Fitting a minibinder to lactoylglutathione lyase

An arginine on a loop of lactoylglutathione lyase offers a binder several things at once: a greasy stalk to lean on, a tip that donates hydrogen bonds, and a positive charge. It sits beside the strands that form most of the site on this alphaproteobacterial enzyme, our target. Every structure and binding effect described here comes from computation rather than measurement.

The target sequence: MQLDHITIRTSDLPRARAFFLEVFPDLEERPRPKAIERIPGHWLYSGEEPIVHLIGSFGGQLAHGGEAWDHIGFRLDDFAGFRDRLERLKIAYAPMELPELCERRLFFRTPGGPLIEAVFRDTQN

The starting minibinder, 89 residues long: STQEKIKRVVRNFILYLNLSRGKPEKVKKMMREILKTEDKKEMIKKLEELLKEIEKEKGKTFDFNGPLQIFFVFLQNLLDELKEEVKNQ

Predicted starting complex, target first:
Amino acid sequence: MQLDHITIRTSDLPRARAFFLEVFPDLEERPRPKAIERIPGHWLYSGEEPIVHLIGSFGGQLAHGGEAWDHIGFRLDDFAGFRDRLERLKIAYAPMELPELCERRLFFRTPGGPLIEAVFRDTQN
Amino acid sequence: STQEKIKRVVRNFILYLNLSRGKPEKVKKMMREILKTEDKKEMIKKLEELLKEIEKEKGKTFDFNGPLQIFFVFLQNLLDELKEEVKNQ
């Protein structure tokens, strides 16, 4: 298991993008999957991995300053085993597939509310 | 089929809304009606109404966070695809 990405929701995408690229010079922007290109946002890469996801926010319940942590992603193996463990633990979850990246995803919350994404890339061996 | 893809996304979207504190029951009811729909033109109409309702409710009933925006856009893409299929009949 490893940390896959962070996602930040912001009402000021140009400001957030500039901040990350200036503070972390090893990050570079690359195109996002076509499936999500309609959403205003940026993916910032370290090497070949998009470790920072910026996504536009359109009002709502943002933290102070118009930005919020949206969720954290972990990369794992064994989608079926992980899903079965969530079910045994009675943890509600939602799947999402992104075939363009050969990824399957499971979303769930901690007991306190923070959103977590589990990312699986092993479906296309 | 496009209808089967739409229904799969809608089922997963309902599960995602079940993680919400806001209890978006009207939206979930509309989604369940889409799952019962077989006609392409009827499904197009129900999807348009659904997406309009989600836009209306953002920031009120539920948090329009990253994954919700992704589900929304998935449905927009599939709606466009279904409309194109009907246009080409």
């Amino acid at each position: 298991m490893q940390l896959d990405h962070i996602t930040i929701r912001t009402s000021d995408l140009p400001r957030a993008r500039a901040f990350f690229l200036e503070v972390f010079p090893d990050l570079e922007e690359r195109p996002r999957p076509k499936a999500i290109e309609r959403i205003p946002g940026h993916w910032l890469y370290s090497g070949e991995e998009p470790i920072v996801h910026l996504i536009g926010s359109f009002g709502g319940q943002l933290a102070h300053g118009g930005e919020a942590w949206d969720h954290i992603g972990f990369r794992l193996d064994d989608f079926a085993g992980f899903r079965d463990r969530l079910e045994r633990l009675k943890i509600a979850y939602a799947p999402m597939e992104l075939p363009e990246l050969c990824e399957r995803r499971l979303f769930f919350r901690t007991p306190g509310g923070p959103l977590i994404e589990a990312v699986f890339r092993d479906t296309q061996n | 089929s496009t209808q089967e893809k739409i229904k799969r996304v809608v089922r997963n979207f309902i599960l995602y809304l079940n993680l919400s504190r806001g209890k978006p029951e009207k939206v979930k009811k509309m989604m369940r009606e889409i799952l019962k729909t077989e006609d392409k033109k009827e499904m197009i109409k129900k999807l348009e109404e659904l997406l309009k309702e989600i836009e209306k409710e953002k920031g009120k009933t539920f948090d329009f966070n990253g994954p919700l925006q992704i589900f929304f856009v998935f449905l927009q893409n599939l709606l466009d695809e279904l409309k194109e299929e009907v246009k080409n009949q």

That arginine is Arg38. Three-letter names like this belong to the target unless marked as the binder's, and all mutations are in the binder. The binder's first helix lies across Ala94, Pro95 and Phe107, its fourth runs from Asp70 to Arg38, and the loop before the fourth passes Arg9. A script makes each candidate from the running best, initially the starting design.

The first candidate changes arginine 8 to glutamine, leucine 19 to phenylalanine, phenylalanine 64 to asparagine and asparagine 77 to glutamine. The old residues, in order, pair with Glu97, rest on Ala92, Tyr93 and Phe107, graze Arg9, and hydrogen bond to Ala35 and Arg38. It ranks lower. The new ring reaches more of the target, but the Glu97 salt bridge goes and the binder's Tyr16 leaves Phe107 and Leu115, losses that may outweigh the gain.

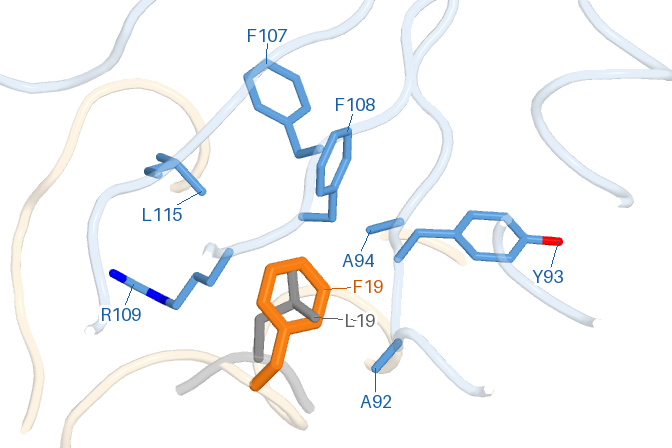
Leucine 19 to phenylalanine near Tyr93 and Phe107, with the old side chain gray, the new one orange and target residues blue. The close-ups each come from a single predicted structure, whose polar contacts are dashed; the text follows the consensus of the predictions, so the two can differ.

Next come asparagine 12 to tyrosine, leucine 19 to valine and asparagine 77 to proline, at positions touching Pro95, Phe107 and Arg38 respectively. The modelled interaction gets much weaker, and no reliable placement emerges. Proline lacks the backbone hydrogen a helix needs, making it one suspect.

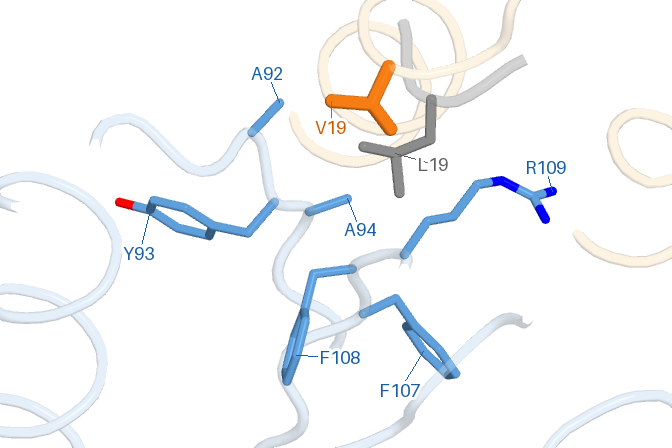
Leucine 19 to valine, laid onto the earlier design's pose beside Ala92, Tyr93 and Phe107.

Another candidate takes asparagine 12 to tryptophan, asparagine 65 to histidine, glycine 66 to alanine and glutamine 69 to phenylalanine. Position 12 lies on Pro95, 65 brushes Arg109, and 66 and 69 hydrogen bond to Asp70 and Gly56. This is expected to be a far weaker binder, with no dependable pose. Every replacement is larger, so crowding is plausible.

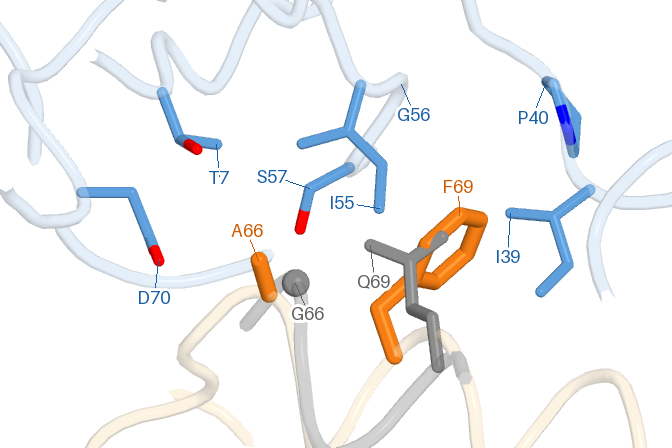
Glutamine 69 to phenylalanine and glycine 66 to alanine, near Ile39, Gly56 and Asp70.

Glycine 59 to alanine and aspartate 63 to tyrosine alter the loop, where the glycine skims Gly60 and the aspartate pairs with Arg9. Valine 73 to leucine joins them, against Arg38 and Ile39. The result ranks lower. Tyrosine forfeits the salt bridge, and although leucine reaches Ile36, its neighbours lose contacts with Ala35 and Arg38, perhaps nudged away by its bulk.

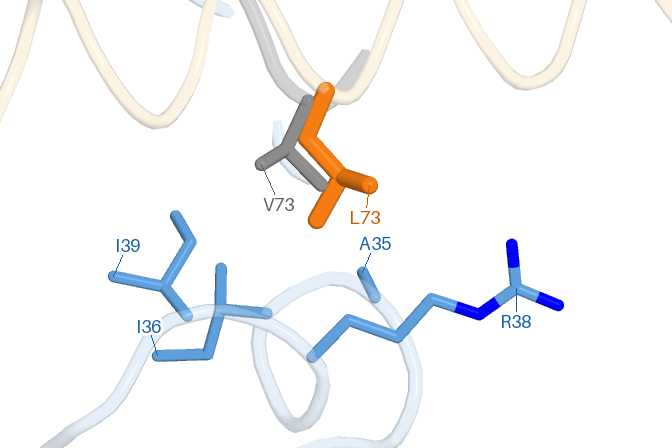
Valine 73 to leucine among Ile36, Arg38 and Ile39.

Asparagine 12 to methionine and leucine 15 to isoleucine change residues lying on Pro95. With them come lysine 58 to glutamate, at the edge of Phe58, and aspartate 63 to serine, opposite Arg9. The ranking falls sharply, and the binder cannot be placed with confidence. Serine cannot form the salt bridge, though the cause remains unclear.

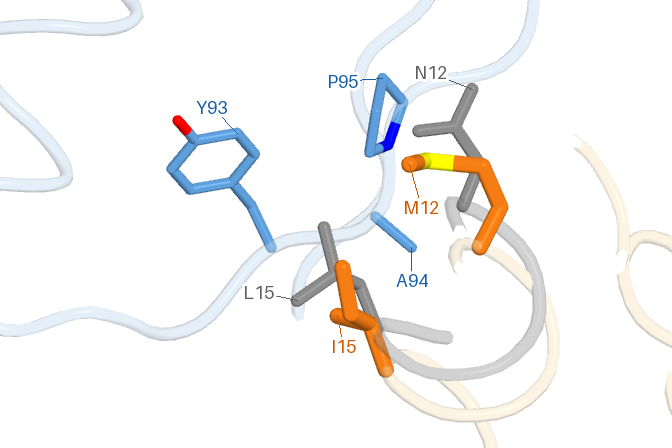
Leucine 15 to isoleucine and asparagine 12 to methionine, beside Ala94 and Pro95.

Now consider aspartate 63 to glutamate, asparagine 65 to aspartate and glutamine 76 to leucine. Aspartate pairs with Arg9, asparagine only brushes Arg109 and its surroundings, and glutamine's backbone bonds to Arg38. The modelled interaction gets stronger, and all three mutations enter the running best. Glutamate keeps the Arg9 bridge while resting against that residue, the new aspartate pairs with Arg109, and leucine leans on Arg38. Acids probably suit this arginine-rich patch, though no single mutation can take the credit.

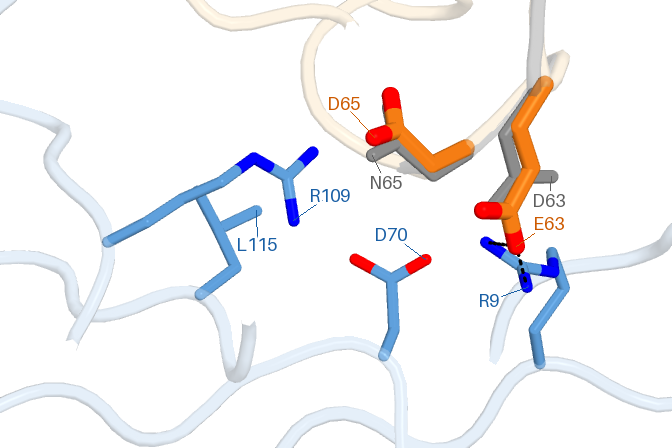
Asparagine 65 to aspartate and aspartate 63 to glutamate, near Arg9 and Arg109.

From there, a candidate makes asparagine 12 to phenylalanine on Pro95, aspartate 65 to glutamate opposite Arg109, and phenylalanine 74 to arginine, replacing a ring set against Ala35, Met96 and Leu98. It ranks far lower. The Arg109 bridge survives and position 12 reaches Glu97, but arginine makes only a hydrogen bond to Glu97's backbone, probably a poor trade for hydrophobic packing.

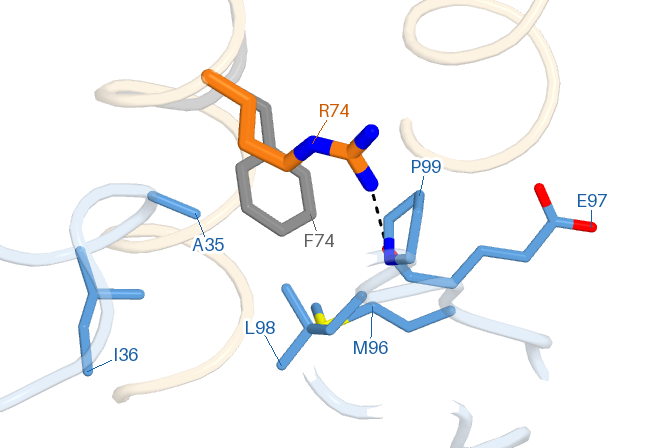
Phenylalanine 74 to arginine near Ala35, Met96, Glu97 and Leu98.

In the first helix, arginine 8 to aspartate, tyrosine 16 to aspartate and leucine 19 to methionine replace the partner of Glu97 and two residues covering Phe107. A much weaker binder is expected. Methionine preserves leucine's contacts, but the salt bridge vanishes and position 16 retains only Ala94. A short, charged side chain likely fits poorly on that nonpolar surface.

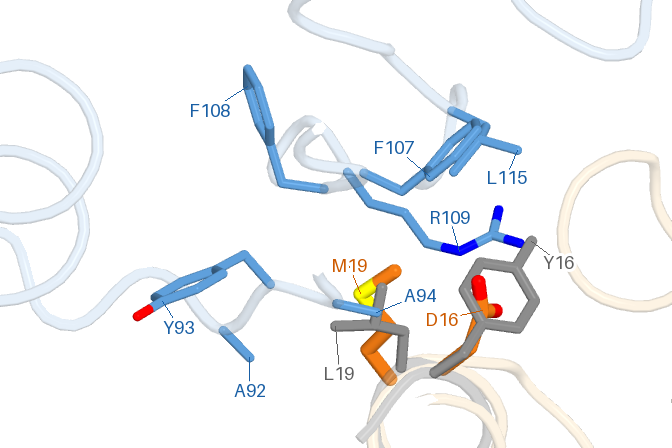
Leucine 19 to methionine and tyrosine 16 to aspartate, near Ala94, Phe107 and Leu115.

The next set is glycine 59 to threonine, proline 67 to serine and asparagine 77 to leucine. Glycine skims the target, proline nestles against His71, Phe107 and Leu115, and asparagine bonds to Ala35 and Arg38. The modelled interaction gets far weaker. Serine holds only Phe107, leucine touches Arg38 without hydrogen bonding, and the binder's Asp65 sits near the like-charged Asp70. Each could contribute.

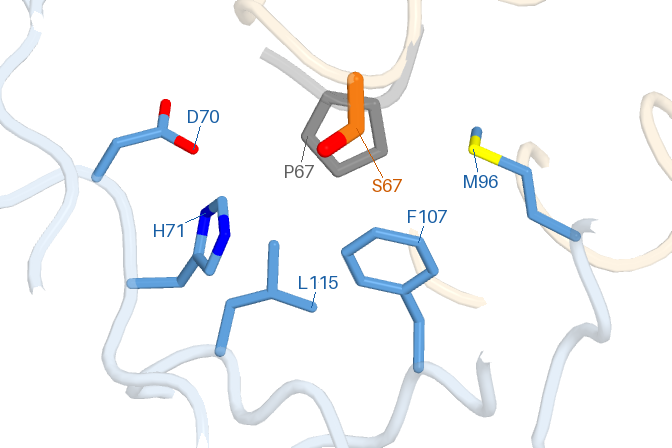
Proline 67 to serine among His71, Phe107 and Leu115.

Leucine 19 to arginine, phenylalanine 71 to valine and leucine 76 to phenylalanine alter the packing on Phe107, Met96 and Arg38 respectively. This candidate ranks much lower and finds no convincing pose. Possibly the added positive charge sits badly near Arg109, or valine is too short for Met96.

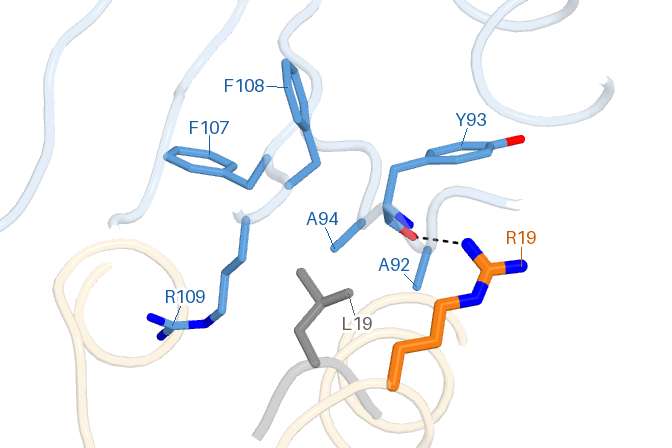
Leucine 19 to arginine beside Tyr93, Phe107 and Arg109.

Then come arginine 21 to tyrosine, phenylalanine 64 to histidine, glycine 66 to leucine and glutamine 69 to isoleucine. The originals graze Gly112, touch Phe58, bond to Asp70, and lie along Ile39 and Ile55 while bonding to Gly56. Predicted binding is much weaker. Histidine bonds to Arg9 through its backbone and leucine meets Ile55 and His71, but the Asp70 and Gly56 bonds disappear. The glycine site may have little spare room.

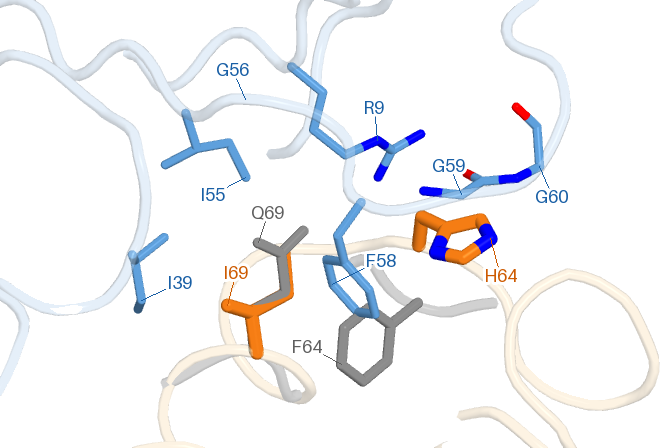
Glutamine 69 to isoleucine and phenylalanine 64 to histidine, near Arg9, Ile39 and Phe58.

Arginine 8 to lysine, proline 67 to leucine, glutamine 69 to valine and phenylalanine 74 to histidine act on contacts with Glu97, Phe107, Gly56 and Leu98, in that order. The design ranks far lower. Without a trustworthy pose, there are no contacts to explain why.

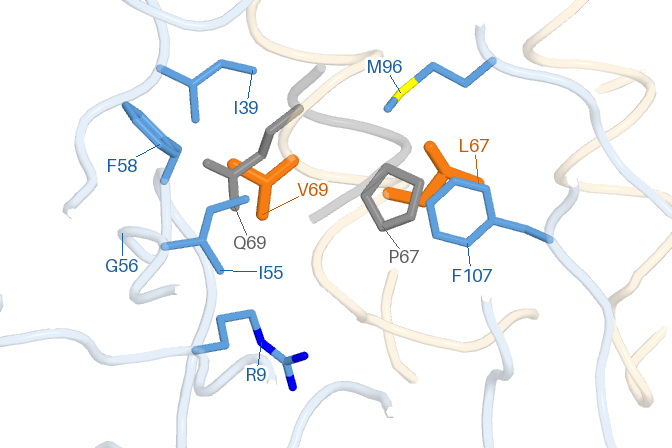
Glutamine 69 to valine and proline 67 to leucine, near Ile55, Gly56 and Phe107.

Along the fourth helix, glycine 66 to arginine, valine 73 to methionine and phenylalanine 74 to tryptophan enlarge residues facing Asp70, Ile39 and Met96. The modelled interaction weakens greatly. Arginine keeps the Asp70 backbone bond but approaches the like-charged Arg32. Methionine and tryptophan both reach Ala35, yet other helix residues lose His71, Ile55 and Arg38, suggesting an overfilled interface.

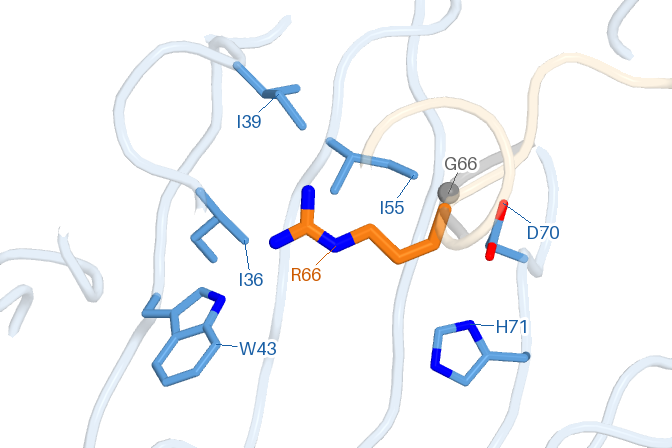
Glycine 66 to arginine near Ile55, Asp70 and His71.

Lysine 58 to arginine, aspartate 65 to proline and asparagine 77 to glutamine follow, at positions that meet Phe58, Arg109, and Ala35 with Arg38. The candidate is expected to be a much weaker binder, and its placement is uncertain. Proline removes the acid and stiffens the loop, either of which could matter.

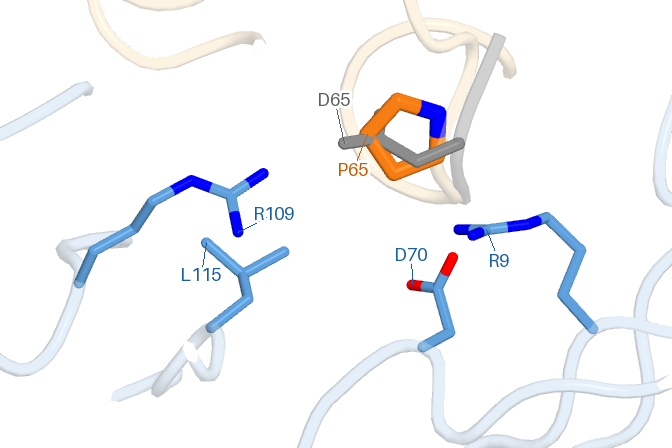
Aspartate 65 to proline near Asp70 and Arg109.

Another combination is phenylalanine 64 to methionine on Phe58, valine 73 to isoleucine on Arg38 and Ile39, and asparagine 77 to glutamate, where the amide bonds to Ala35 and Arg38. It ranks lower. The hydrophobic replacements keep their partners, and glutamate pairs with Arg38. However, the Ala35 bond goes, as does the bridge from the binder's Asp80, so the two acids may be competing for one arginine.

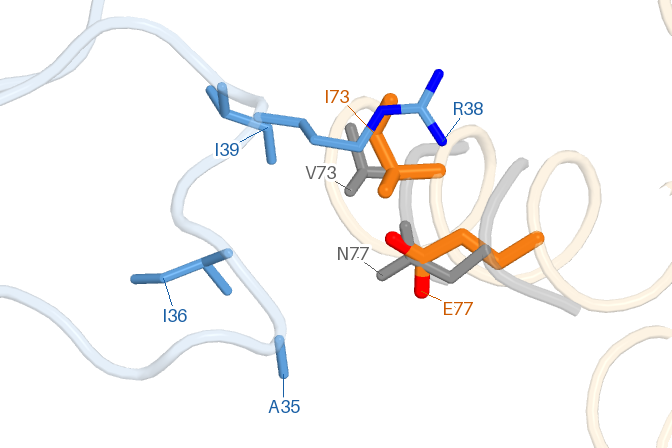
Valine 73 to isoleucine and asparagine 77 to glutamate, beside Ala35, Arg38 and Ile39.

Arginine 21 to glutamine and glycine 59 to leucine change residues at the fringe, while valine 73 to alanine trims the side chain on Arg38 and Ile39. The ranking is about the same, so the running best stays. Neither fringe replacement holds a steady contact, alanine only grazes the target, and the binder's Leu76 gains a backbone bond to Arg38. Valine's packing seems dispensable.

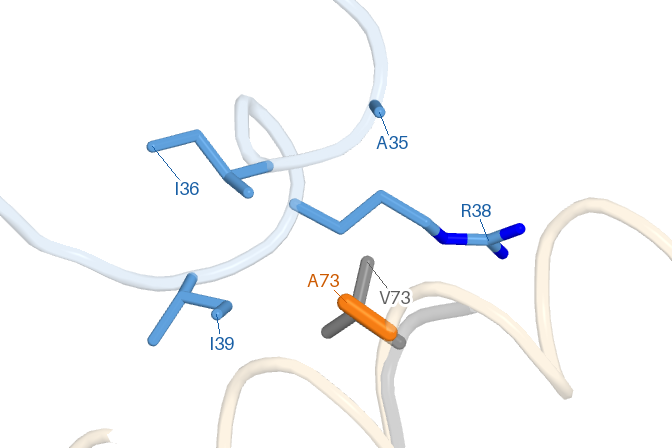
Valine 73 to alanine near Arg38 and Ile39.

The next mutations are lysine 58 to alanine, glutamine 69 to methionine and isoleucine 70 to glutamate. Lysine rests on Phe58, glutamine bonds to Gly56 amid Ile39 and Ile55, and isoleucine touches Ile36, Ile39 and Met96. A stronger binder is expected, and this becomes the running best. Alanine lets go of Phe58, methionine swaps the hydrogen bond for packing, and the binder's Glu63 shifts from Arg9 to Arg109. The new glutamate keeps isoleucine's partners and pairs with Arg105, which likely offsets putting a charge among hydrophobic residues.

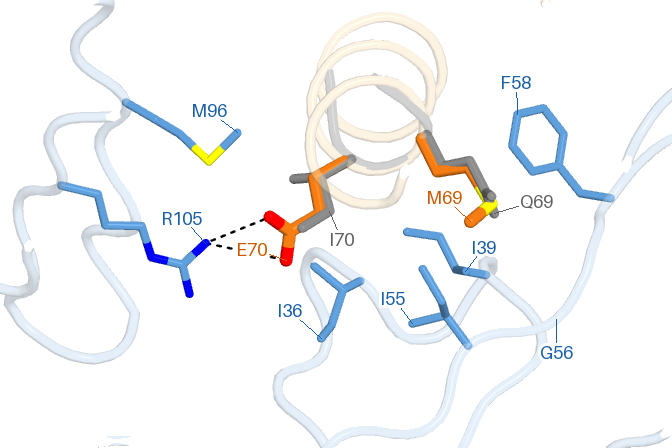
Glutamine 69 to methionine and isoleucine 70 to glutamate, near Ile39, Ile55 and Arg105.

On that background come arginine 8 to leucine, asparagine 12 to leucine, leucine 15 to phenylalanine and alanine 58 to valine. Arginine pairs with Glu97, the next two lie on Pro95, and alanine has no steady partner. The candidate ranks far lower, with no credible pose. The lost charge or extra bulk over Pro95 may be responsible.

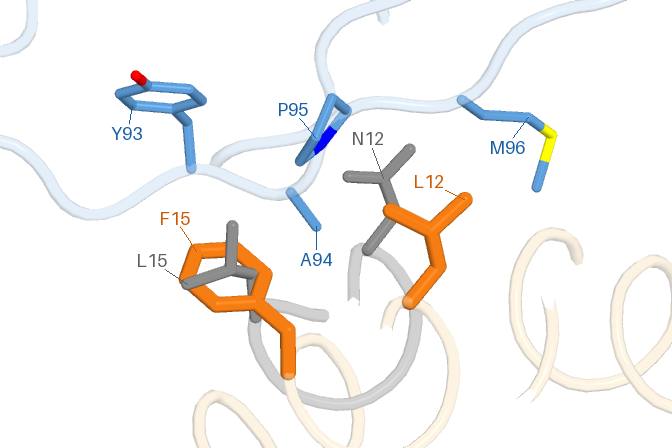
Leucine 15 to phenylalanine and asparagine 12 to leucine, beside Ala94 and Pro95.

Leucine 15 to alanine and tyrosine 16 to glutamine change residues on Ala94, the tyrosine also covering Phe107 and Leu115. Serine 20 to alanine, with no steady partner, and valine 73 to alanine, on Arg38 and Ile39, accompany them. The modelled interaction gets stronger, and all four are kept. Position 15 holds Ala94, glutamine holds Ala94 and Phe107, 20 brushes Arg109, and 73 touches Ile39. The binder's Arg21 bonds to Gly113's backbone and its Glu63 regains Arg9, although some fourth-helix packing is lost. Smaller side chains may let the binder settle more comfortably.

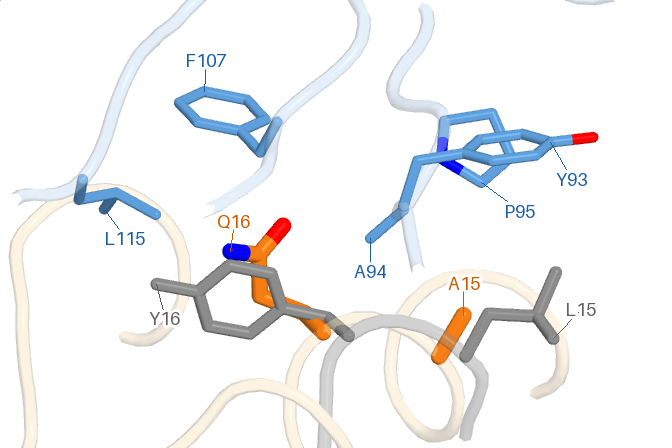
Tyrosine 16 to glutamine and leucine 15 to alanine, near Ala94, Pro95 and Phe107.

That design is the overall best. It ranks far higher than the start, and its interface is predicted with confidence.

Its sequence: STQEKIKRVVRNFIAQLNLARGKPEKVKKMMREILKTEDKKEMIKKLEELLKEIEKEAGKTFEFDGPLMEFFAFLLNLLDELKEEVKNQ

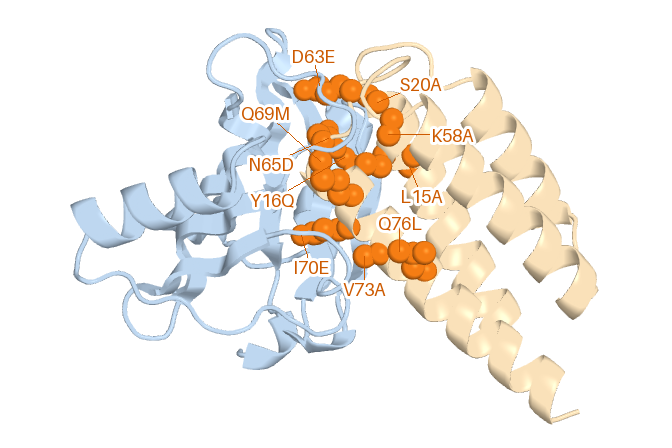
The final complex, with the target pale blue, the binder pale orange and side chains that differ from the start as orange spheres.

Since mutations always came in groups, the lessons are patterns rather than isolated effects. The predictions favor a binder that answers the target's charges: acids at 63 and 65 for Arg9 and Arg109, at 70 for Arg105 and at 80 for Arg38, plus arginine at 8 for Glu97. They favor hydrophobic packing from the binder's Leu19 and Pro67 around Phe107, its Phe71 and Phe74 on Met96, and its Leu76 on Arg38. At 69, flexible methionine appears to suit Ile55 better than a ring or a branched hydrophobic residue.

Elsewhere the predictions favor modest size: glycine at 66 bonding to Asp70, asparagine at 12 on Pro95 and at 77 bonding to Ala35, alanine at 15 and 73, and neutral glutamine at 16. They argue against bulk at 12, 66 and 73, against charge on the nonpolar surfaces beneath 16, 19 and 74, and against giving up a salt bridge or hydrogen bond without gaining something in return.